Engineer: The target is the DNA/RNA-binding protein Alba from a Candidatus Bathyarchaeota archaeon: MGSQLDTIKVGKKEVWAYVTACITSFNSGCKELTIRARGDAISKAVDVVNSLERSFLKKIDIKDIKISSDELEDGDKKIWKSAIEIRIAIS

The starting nanobody, numbered sequentially, is: EVQLVESGGGLVQAGESLRLSCAASGSTERFNVMGWYRQPPGKQREGVAAIFLGDVKDYAESVKGRFAISKANAKNTVYLQMNSLRPEDTAVYYCKVTSTRADYWGQGTQVTVSS

A model of the two together, with the target as the first chain:
Amino acid sequence: MGSQLDTIKVGKKEVWAYVTACITSFNSGCKELTIRARGDAISKAVDVVNSLERSFLKKIDIKDIKISSDELEDGDKKIWKSAIEIRIAIS
Amino acid sequence: EVQLVESGGGLVQAGESLRLSCAASGSTERFNVMGWYRQPPGKQREGVAAIFLGDVKDYAESVKGRFAISKANAKNTVYLQMNSLRPEDTAVYYCKVTSTRADYWGQGTQVTVSS
């Protein structure tokens, strides 16, 4: 429950780089990961989870999906970005 | 378009080894995953081994330590080295490759392990 090291933040890399990172973590003994993304990267985060489900030999369970609005500072003004967290586990 | 040619199957005795090969042709696409699945007699198809980008590998628990997946530097060819074979490894073995657009499956090659 308290593992902050089991998070993959989806950014500019290709989908399959993040899939590989997930598999590396699971192969190292991690049983649960959180996939986090903001804005345009949200679609990619979903692609990462779906691609993992199609390709990883172990069964992936999606435990939770949360959406939120993150407030960020951009120079002199505050902006917001949509965000997603997808919590997955191997069974 | 993409064509998979599997080879290396056959009949062997328990404890012996076989090496399966799968060559993919007909496309210039990069394959993000290459792997092997098997269907034992009267059972559902199950995953055996997969190799991902950066040579990250995954194996079914039942084959860990006995089977090894690899790919050729020439690309688009994946291998399965199967050591210490057991009768329960008897199955049709299928190659699978995954591109950005689709999954492709081979026709299968029979592996039979006698006691």
């Amino acid at each position: 429950m308290g593992s902050q090291l089991d998070t993959i933040k989806v950014g500019k890399k290709e989908v399959w780089a993040y899939v590989t990172a997930c598999i590396t973590s699971f192969n190292s003994g991690c049983k649960e990961l959180t996939i986090r993304a903001r804005g345009d990267a949200i679609s990619k985060a979903v692609d990462v989870v779906n691609s993992l489900e199609r390709s990883f030999l172990k069964k992936i369970d999606i435990k939770d999906i949360k959406i939120s609005s993150d407030e960020l500072e951009d120079g002199d003004k505050k902006i917001w970005k949509s965000a997603i967290e997808i919590r997955i586990a191997i069974s | 378009e993409v064509q998979l040619v599997e080879s290396g199957g056959g009949l062997v005795q328990a404890g012996e080894s076989l090496r399966l090969s799968c060559a993919a042709s007909g496309s210039t696409e990069r394959f993000n995953v290459m792997g092997w699945y098997r269907q034992p007699p009267g059972k559902q198809r199950e995953g055996v081994a997969a190799i991902f980008l950066g040579d990250v590998k995954d194996y079914a628990e039942s084959v860990k330590g006995r089977f090894a997946i690899s790919k050729a530097n020439a690309k688009n060819t994946v291998y399965l080295q199967m050591n210490s074979l057991r009768p329960e490894d008897t199955a049709v073995y299928y190659c699978k490759v995954t591109s950005t657009r689709a999954d492709y499956w081979g026709q299968g090659t029979q592996v039979t392990v006698s006691s």

Analyst: All structures and outcomes here are computed, not measured.

Engineer: Binder N32 and L53 rest against target W16, and binder F52 against target I23 and S55. Will N32T+F52N+L53V let the binder engage more strongly?

Analyst: No, far less strongly, by prediction. No reliable pose emerges. Trading a ring for a small polar group may strip away hydrophobic packing, though any of the three could contribute.

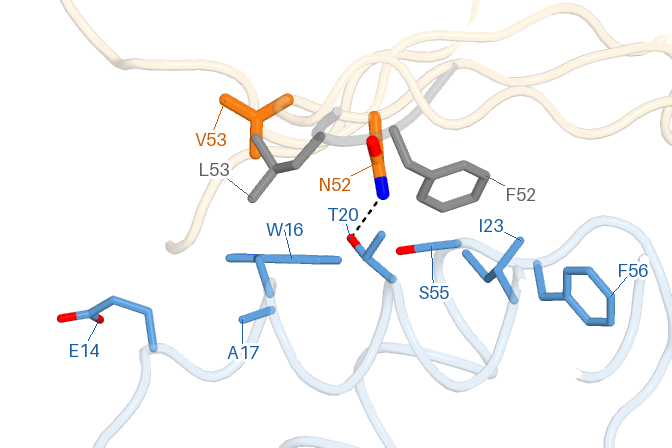
F52N+L53V near target W16, I23 and S55, with old side chains gray, new ones orange and target residues blue. In every panel, a dashed line is a polar contact in that particular model; the description keeps to bonds found in a majority of the models.

Engineer: Binder D58 touches target F56 and L57, hydrogen-bonds to the L57 backbone and pairs with K58. Is L53P+D58N predicted to strengthen or weaken binding?

Analyst: Neither; it stays about the same. Binder N58 keeps the packing but trades both polar contacts for a hydrogen bond to target N27, while P53 only grazes the target. Binder F52 gains target V19, and binder R30 loses its salt bridge to target E14. These changes may cancel.

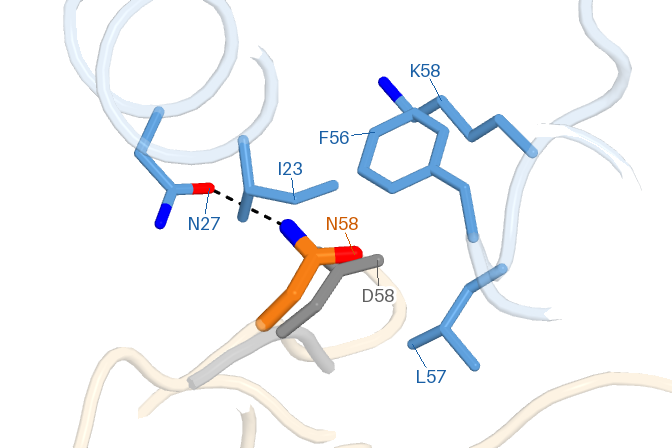
D58N beside target N27, F56, L57 and K58.

Engineer: Can N32R+F52Y+D58N, at positions touching target W16, I23 and L57 respectively, be regarded as beneficial?

Analyst: Yes, it is predicted to help, and it becomes the incumbent. In CDR1, R32 keeps target W16 and forms a salt bridge with E14. In CDR2, Y52 keeps the ring's packing, adds target V19 and hydrogen-bonds to the S55 backbone; binder N58 bonds to target N27. Adding polar bonds without sacrificing much packing plausibly helps, but no mutation earns sole credit.

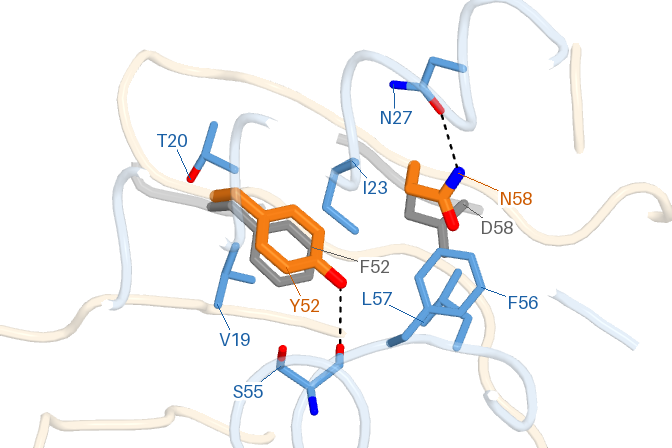
F52Y+D58N with target V19, I23, N27 and S55.

Engineer: Binder Y52 holds that patch, and binder K96 bonds to the backbone of target R54. How would you describe the impact of Y52V+K96Y?

Analyst: Strongly negative, most likely. The complex has no dependable pose. Valine probably cannot fill the ring's space, and tyrosine may not reproduce lysine's bond.

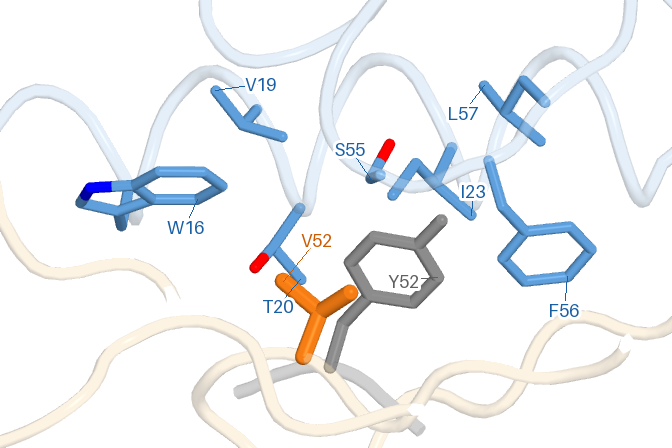
Y52V near target V19, I23 and S55.

Engineer: Y52E+L53Y+T100H replaces that same ring, the leucine on target W16 and a CDR3 threonine grazing W16. Claim: it and the incumbent bind about equally. True or false?

Analyst: False; predicted binding is far worse. Binder E52 touches target I23 and F56 and bonds to the L57 backbone, but leaves V19 and S55. Binder Y53 covers target W16 and V19, H100 makes little contact, and the binder's R32 salt bridge disappears. A charge may be poorly suited to this largely hydrophobic patch.

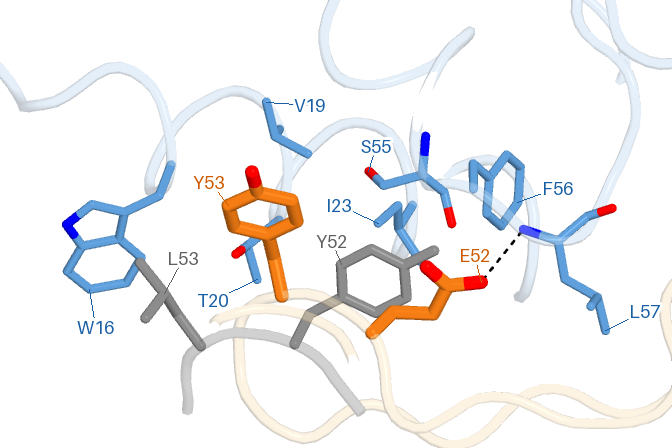
Y52E+L53Y among target W16, V19, I23 and F56.

Engineer: Binder K57 makes a backbone hydrogen bond to target N27. Is K57P worth it?

Analyst: Probably, yes. A gain in binding is predicted, making this the incumbent. The bond persists, while binder L53 gains packing with target E14 and A17 and a backbone bond to T20. Proline restricts the backbone, so it may hold CDR2 in a favorable shape.

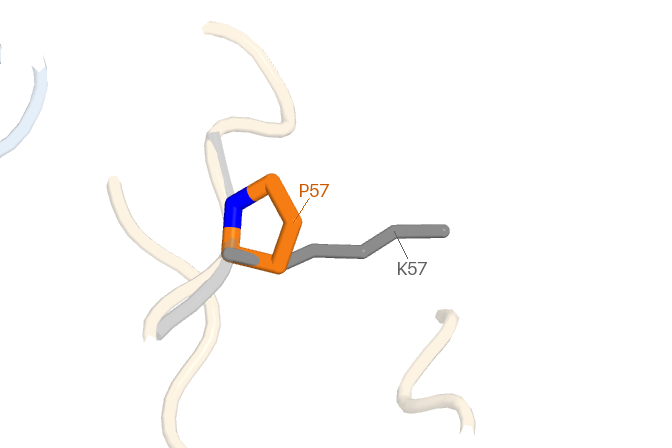
K57P, with no target residue close enough to draw.

Engineer: Binder Y59 only brushes target L57. Will Y59F make engagement stronger?

Analyst: No, it is modelled as about equally strong. Phenylalanine brushes the same residue, suggesting the hydroxyl contributes little.

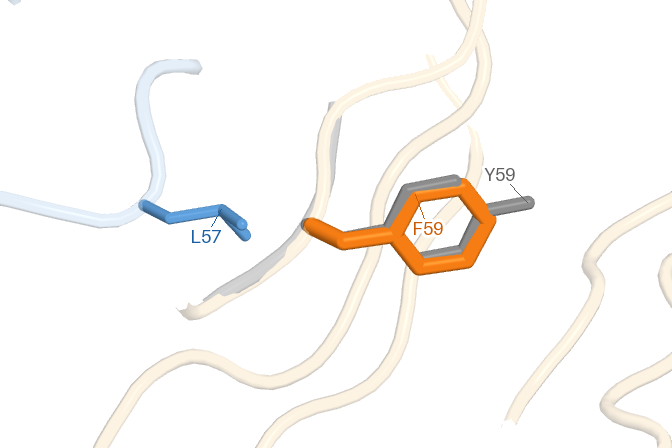
Y59F beside target L57.

Engineer: Binder L53 contacts target E14, W16, A17 and T20, and binder V56 lies against target T20 and I23. Should L53N+V56Y strengthen or weaken binding?

Analyst: It is predicted to weaken it greatly. Binder N53 hardly reaches the target. Binder Y56 keeps target I23 and bonds to N27, but binder P57 loses its own bond there, and binder Y52 loses target V19. The bulky ring may displace the loop.

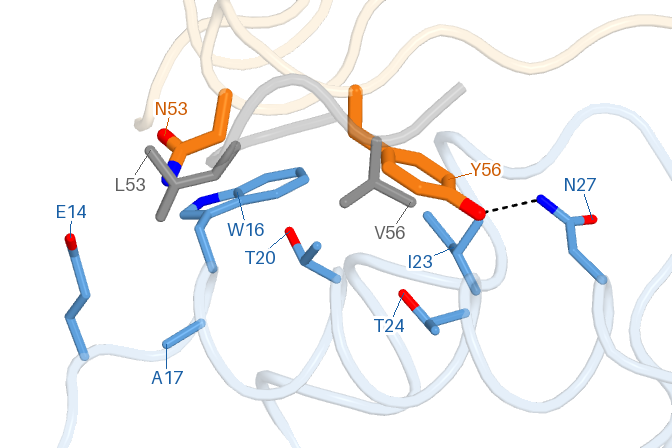
L53N+V56Y near target W16, T20, I23 and N27.

Engineer: Binder R32 pairs with target E14, P57 bonds to target N27, and T100 skims target W16 and R54. Is R32Y+P57A+T100R beneficial?

Analyst: No, it is predicted to be very detrimental. Binder Y32 touches target E14 and W16, with a hydrogen bond replacing the salt bridge. Binder A57 keeps its backbone bond and R100 adds one to target W16, but binder L53 loses the contacts that arrived with proline. Lost charge pairing and a looser loop could both matter.

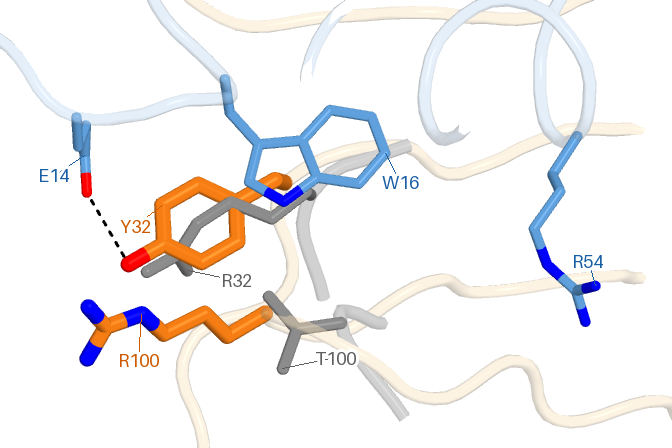
R32Y+T100R with target E14, W16 and R54.

Engineer: R32N+N58D+R101Y changes the partners of target E14 and N27, plus an arginine at the edge of target R54. What is the impact?

Analyst: Most likely very negative. Binder N32 keeps only target W16, although binder R30 picks up E14. Binder D58 still bonds to target N27, Y101 has no stable contact, and binder Y52 shifts from target V19 and S55 toward F56 and L57. That shift and the loss of R32 may explain the drop.

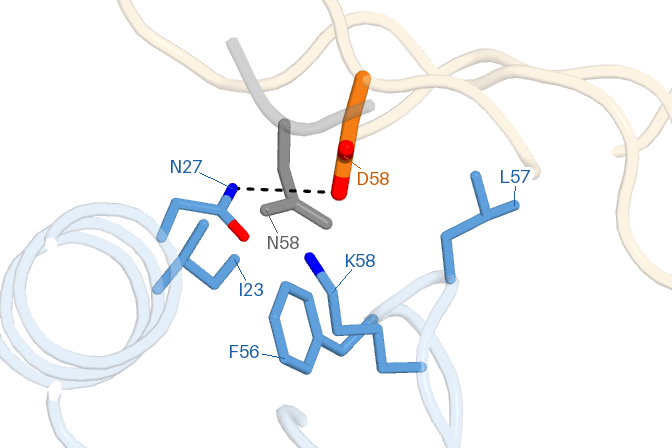
N58D near target N27, L57 and K58.

Engineer: Binder T100 has only glancing contact with target W16 and R54. True or false: T100P binds about as well as the incumbent?

Analyst: True, by prediction, so the incumbent stays. Proline gains a backbone bond to target R54 while binder L53 loses target A17, possibly an even trade.

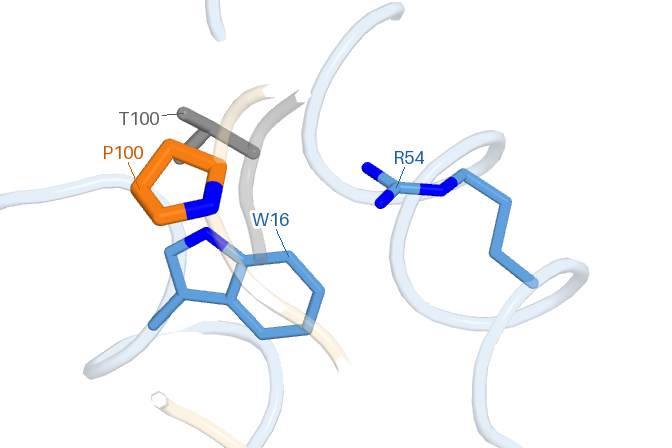
T100P beside target W16 and R54.

Engineer: I'm thinking about R32I+T100R, replacing the arginine on target E14 and W16 and that same threonine. Worth it?

Analyst: Probably not; binding is predicted to fall sharply. Binder I32 retains target W16, and binder R100 takes over the salt bridge, but binder L53 loses target E14 and A17. A bridge from elsewhere apparently cannot substitute for R32.

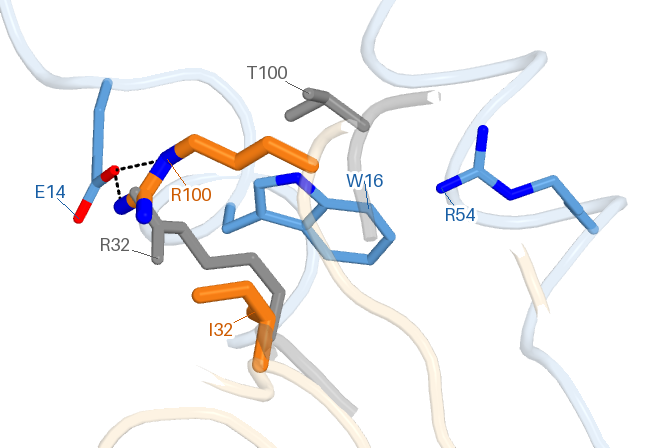
R32I+T100R near target E14, W16 and R54.

Engineer: Binder A50 grazes target L57, while Y52 and L53 cover the target from E14 to I23. Will A50K+Y52H+L53I engage more strongly?

Analyst: No, much less strongly in the prediction. Without a trustworthy pose, contacts cannot explain it. Lysine may crowd alanine's small space, and histidine may pack less well than tyrosine.

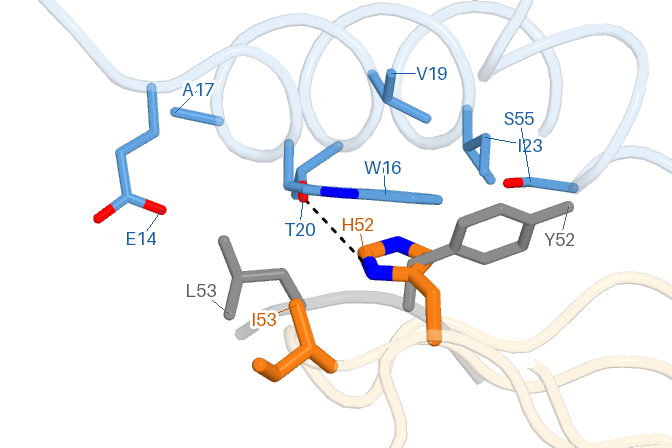
Y52H+L53I among target W16, V19, I23 and S55.

Engineer: Binder V56 meets target T20 and I23, T98 leans on target W16, and R101 brushes target R54. Does V56A+T98D+R101K strengthen or weaken predicted binding?

Analyst: It weakens predicted binding severely, and no convincing pose forms. Reduced packing from alanine or a carboxylate pressed against tryptophan could be responsible.

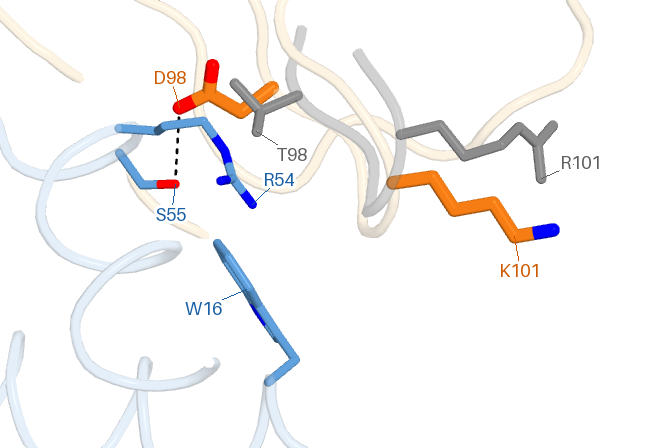
T98D+R101K near target W16, R54 and S55.

Engineer: Binder L53 sits against target E14, W16 and A17, and binder N58 bonds to target N27. Can L53A+N58Y count as beneficial?

Analyst: No, it is predicted to be inconsequential and is not kept. Binder A53 retains only the backbone bond to target T20, while binder Y58 trades its hydrogen bond for packing with target I23, F26, F56 and L57. The new hydrophobic contact may offset the losses.

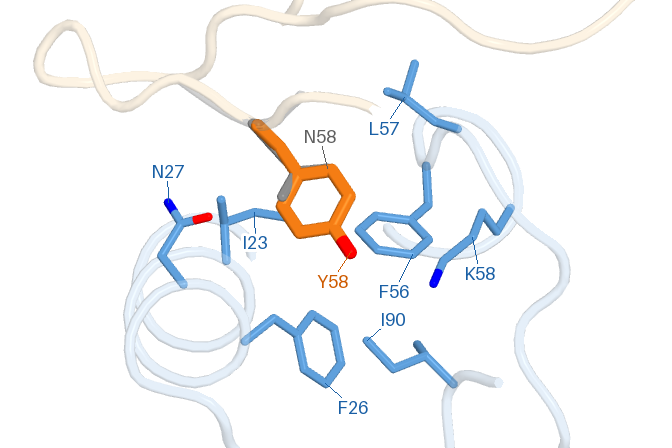
N58Y with target I23, F26, F56 and L57.

Engineer: L53P+T100D changes that leucine and the threonine skimming target W16 and R54. How would you describe its impact?

Analyst: Positive, most likely; it becomes the incumbent. Binder P53 only grazes target W16 and T20, but binder D100 hydrogen-bonds to W16. Binder Y37 and Y52 gain bonds to the backbone of target F56, and Y52 adds another to target S55. The binder may seat better overall, though the two mutations' shares are unresolved.

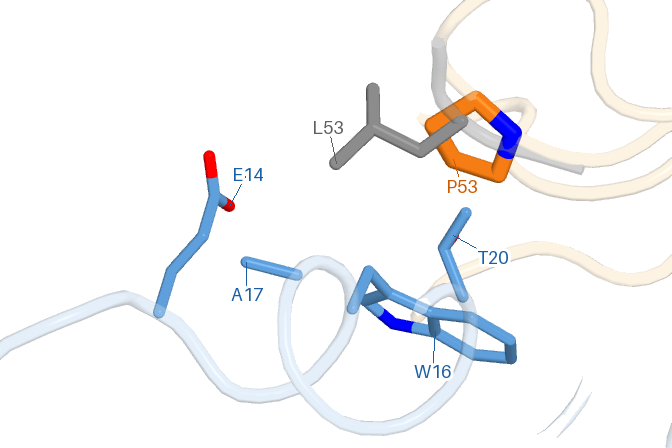
L53P near target E14, W16, A17 and T20.

Engineer: Binder Y59 still scarcely reaches target L57. Claim: Y59H and the incumbent bind about equally. True or false?

Analyst: True, as computed, and it is not carried forward. Histidine is equally peripheral, and binder A50 loses its packing with target L57 at no evident cost.

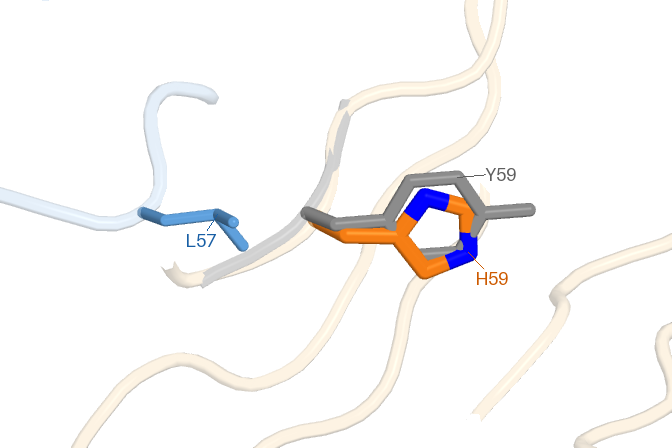
Y59H beside target L57.

Engineer: Which design is best overall?

Analyst: N32R+F52Y+L53P+K57P+D58N+T100D, with a confidently modelled interface and far better predicted binding than the start: EVQLVESGGGLVQAGESLRLSCAASGSTERFRVMGWYRQPPGKQREGVAAIYPGDVPNYAESVKGRFAISKANAKNTVYLQMNSLRPEDTAVYYCKVTSDRADYWGQGTQVTVSS

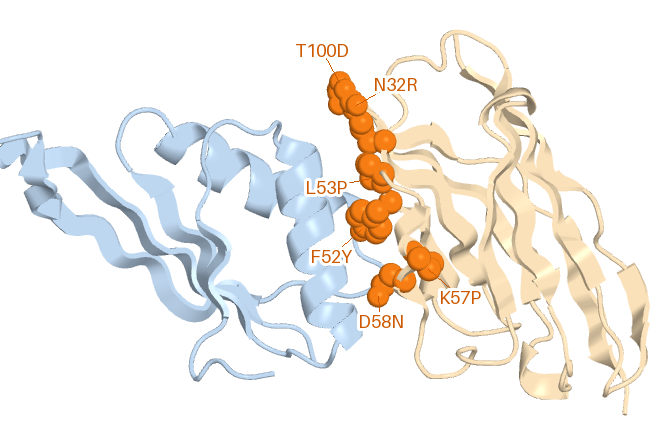
The final complex, target pale blue and binder pale orange, with side chains that differ from the start as orange spheres.

Engineer: What does this target want from a binder?

Analyst: The predictions favor arginine at binder position 32, pairing with target E14 while lying against W16, and tyrosine at 52, covering target V19 and I23 while bonding to S55 and F56. They favor proline at 57, the only gain isolated by a single mutation, and the combination of proline at 53 with a hydrogen-bonding aspartate at 100.

Around these, compact binder residues V33, A50, V56 and T98 supply packing, framework Y37 meets target F56 and L57, and CDR3 holds target R54 through hydrogen bonds and a salt bridge from D103. Binder position 58 appears to accept either asparagine's hydrogen bond or tyrosine's packing, and 59 tolerates other rings.

The predictions disfavor replacing binder R32, putting smaller or charged residues at 52, and resizing V56, although each of those warnings comes from designs with several mutations.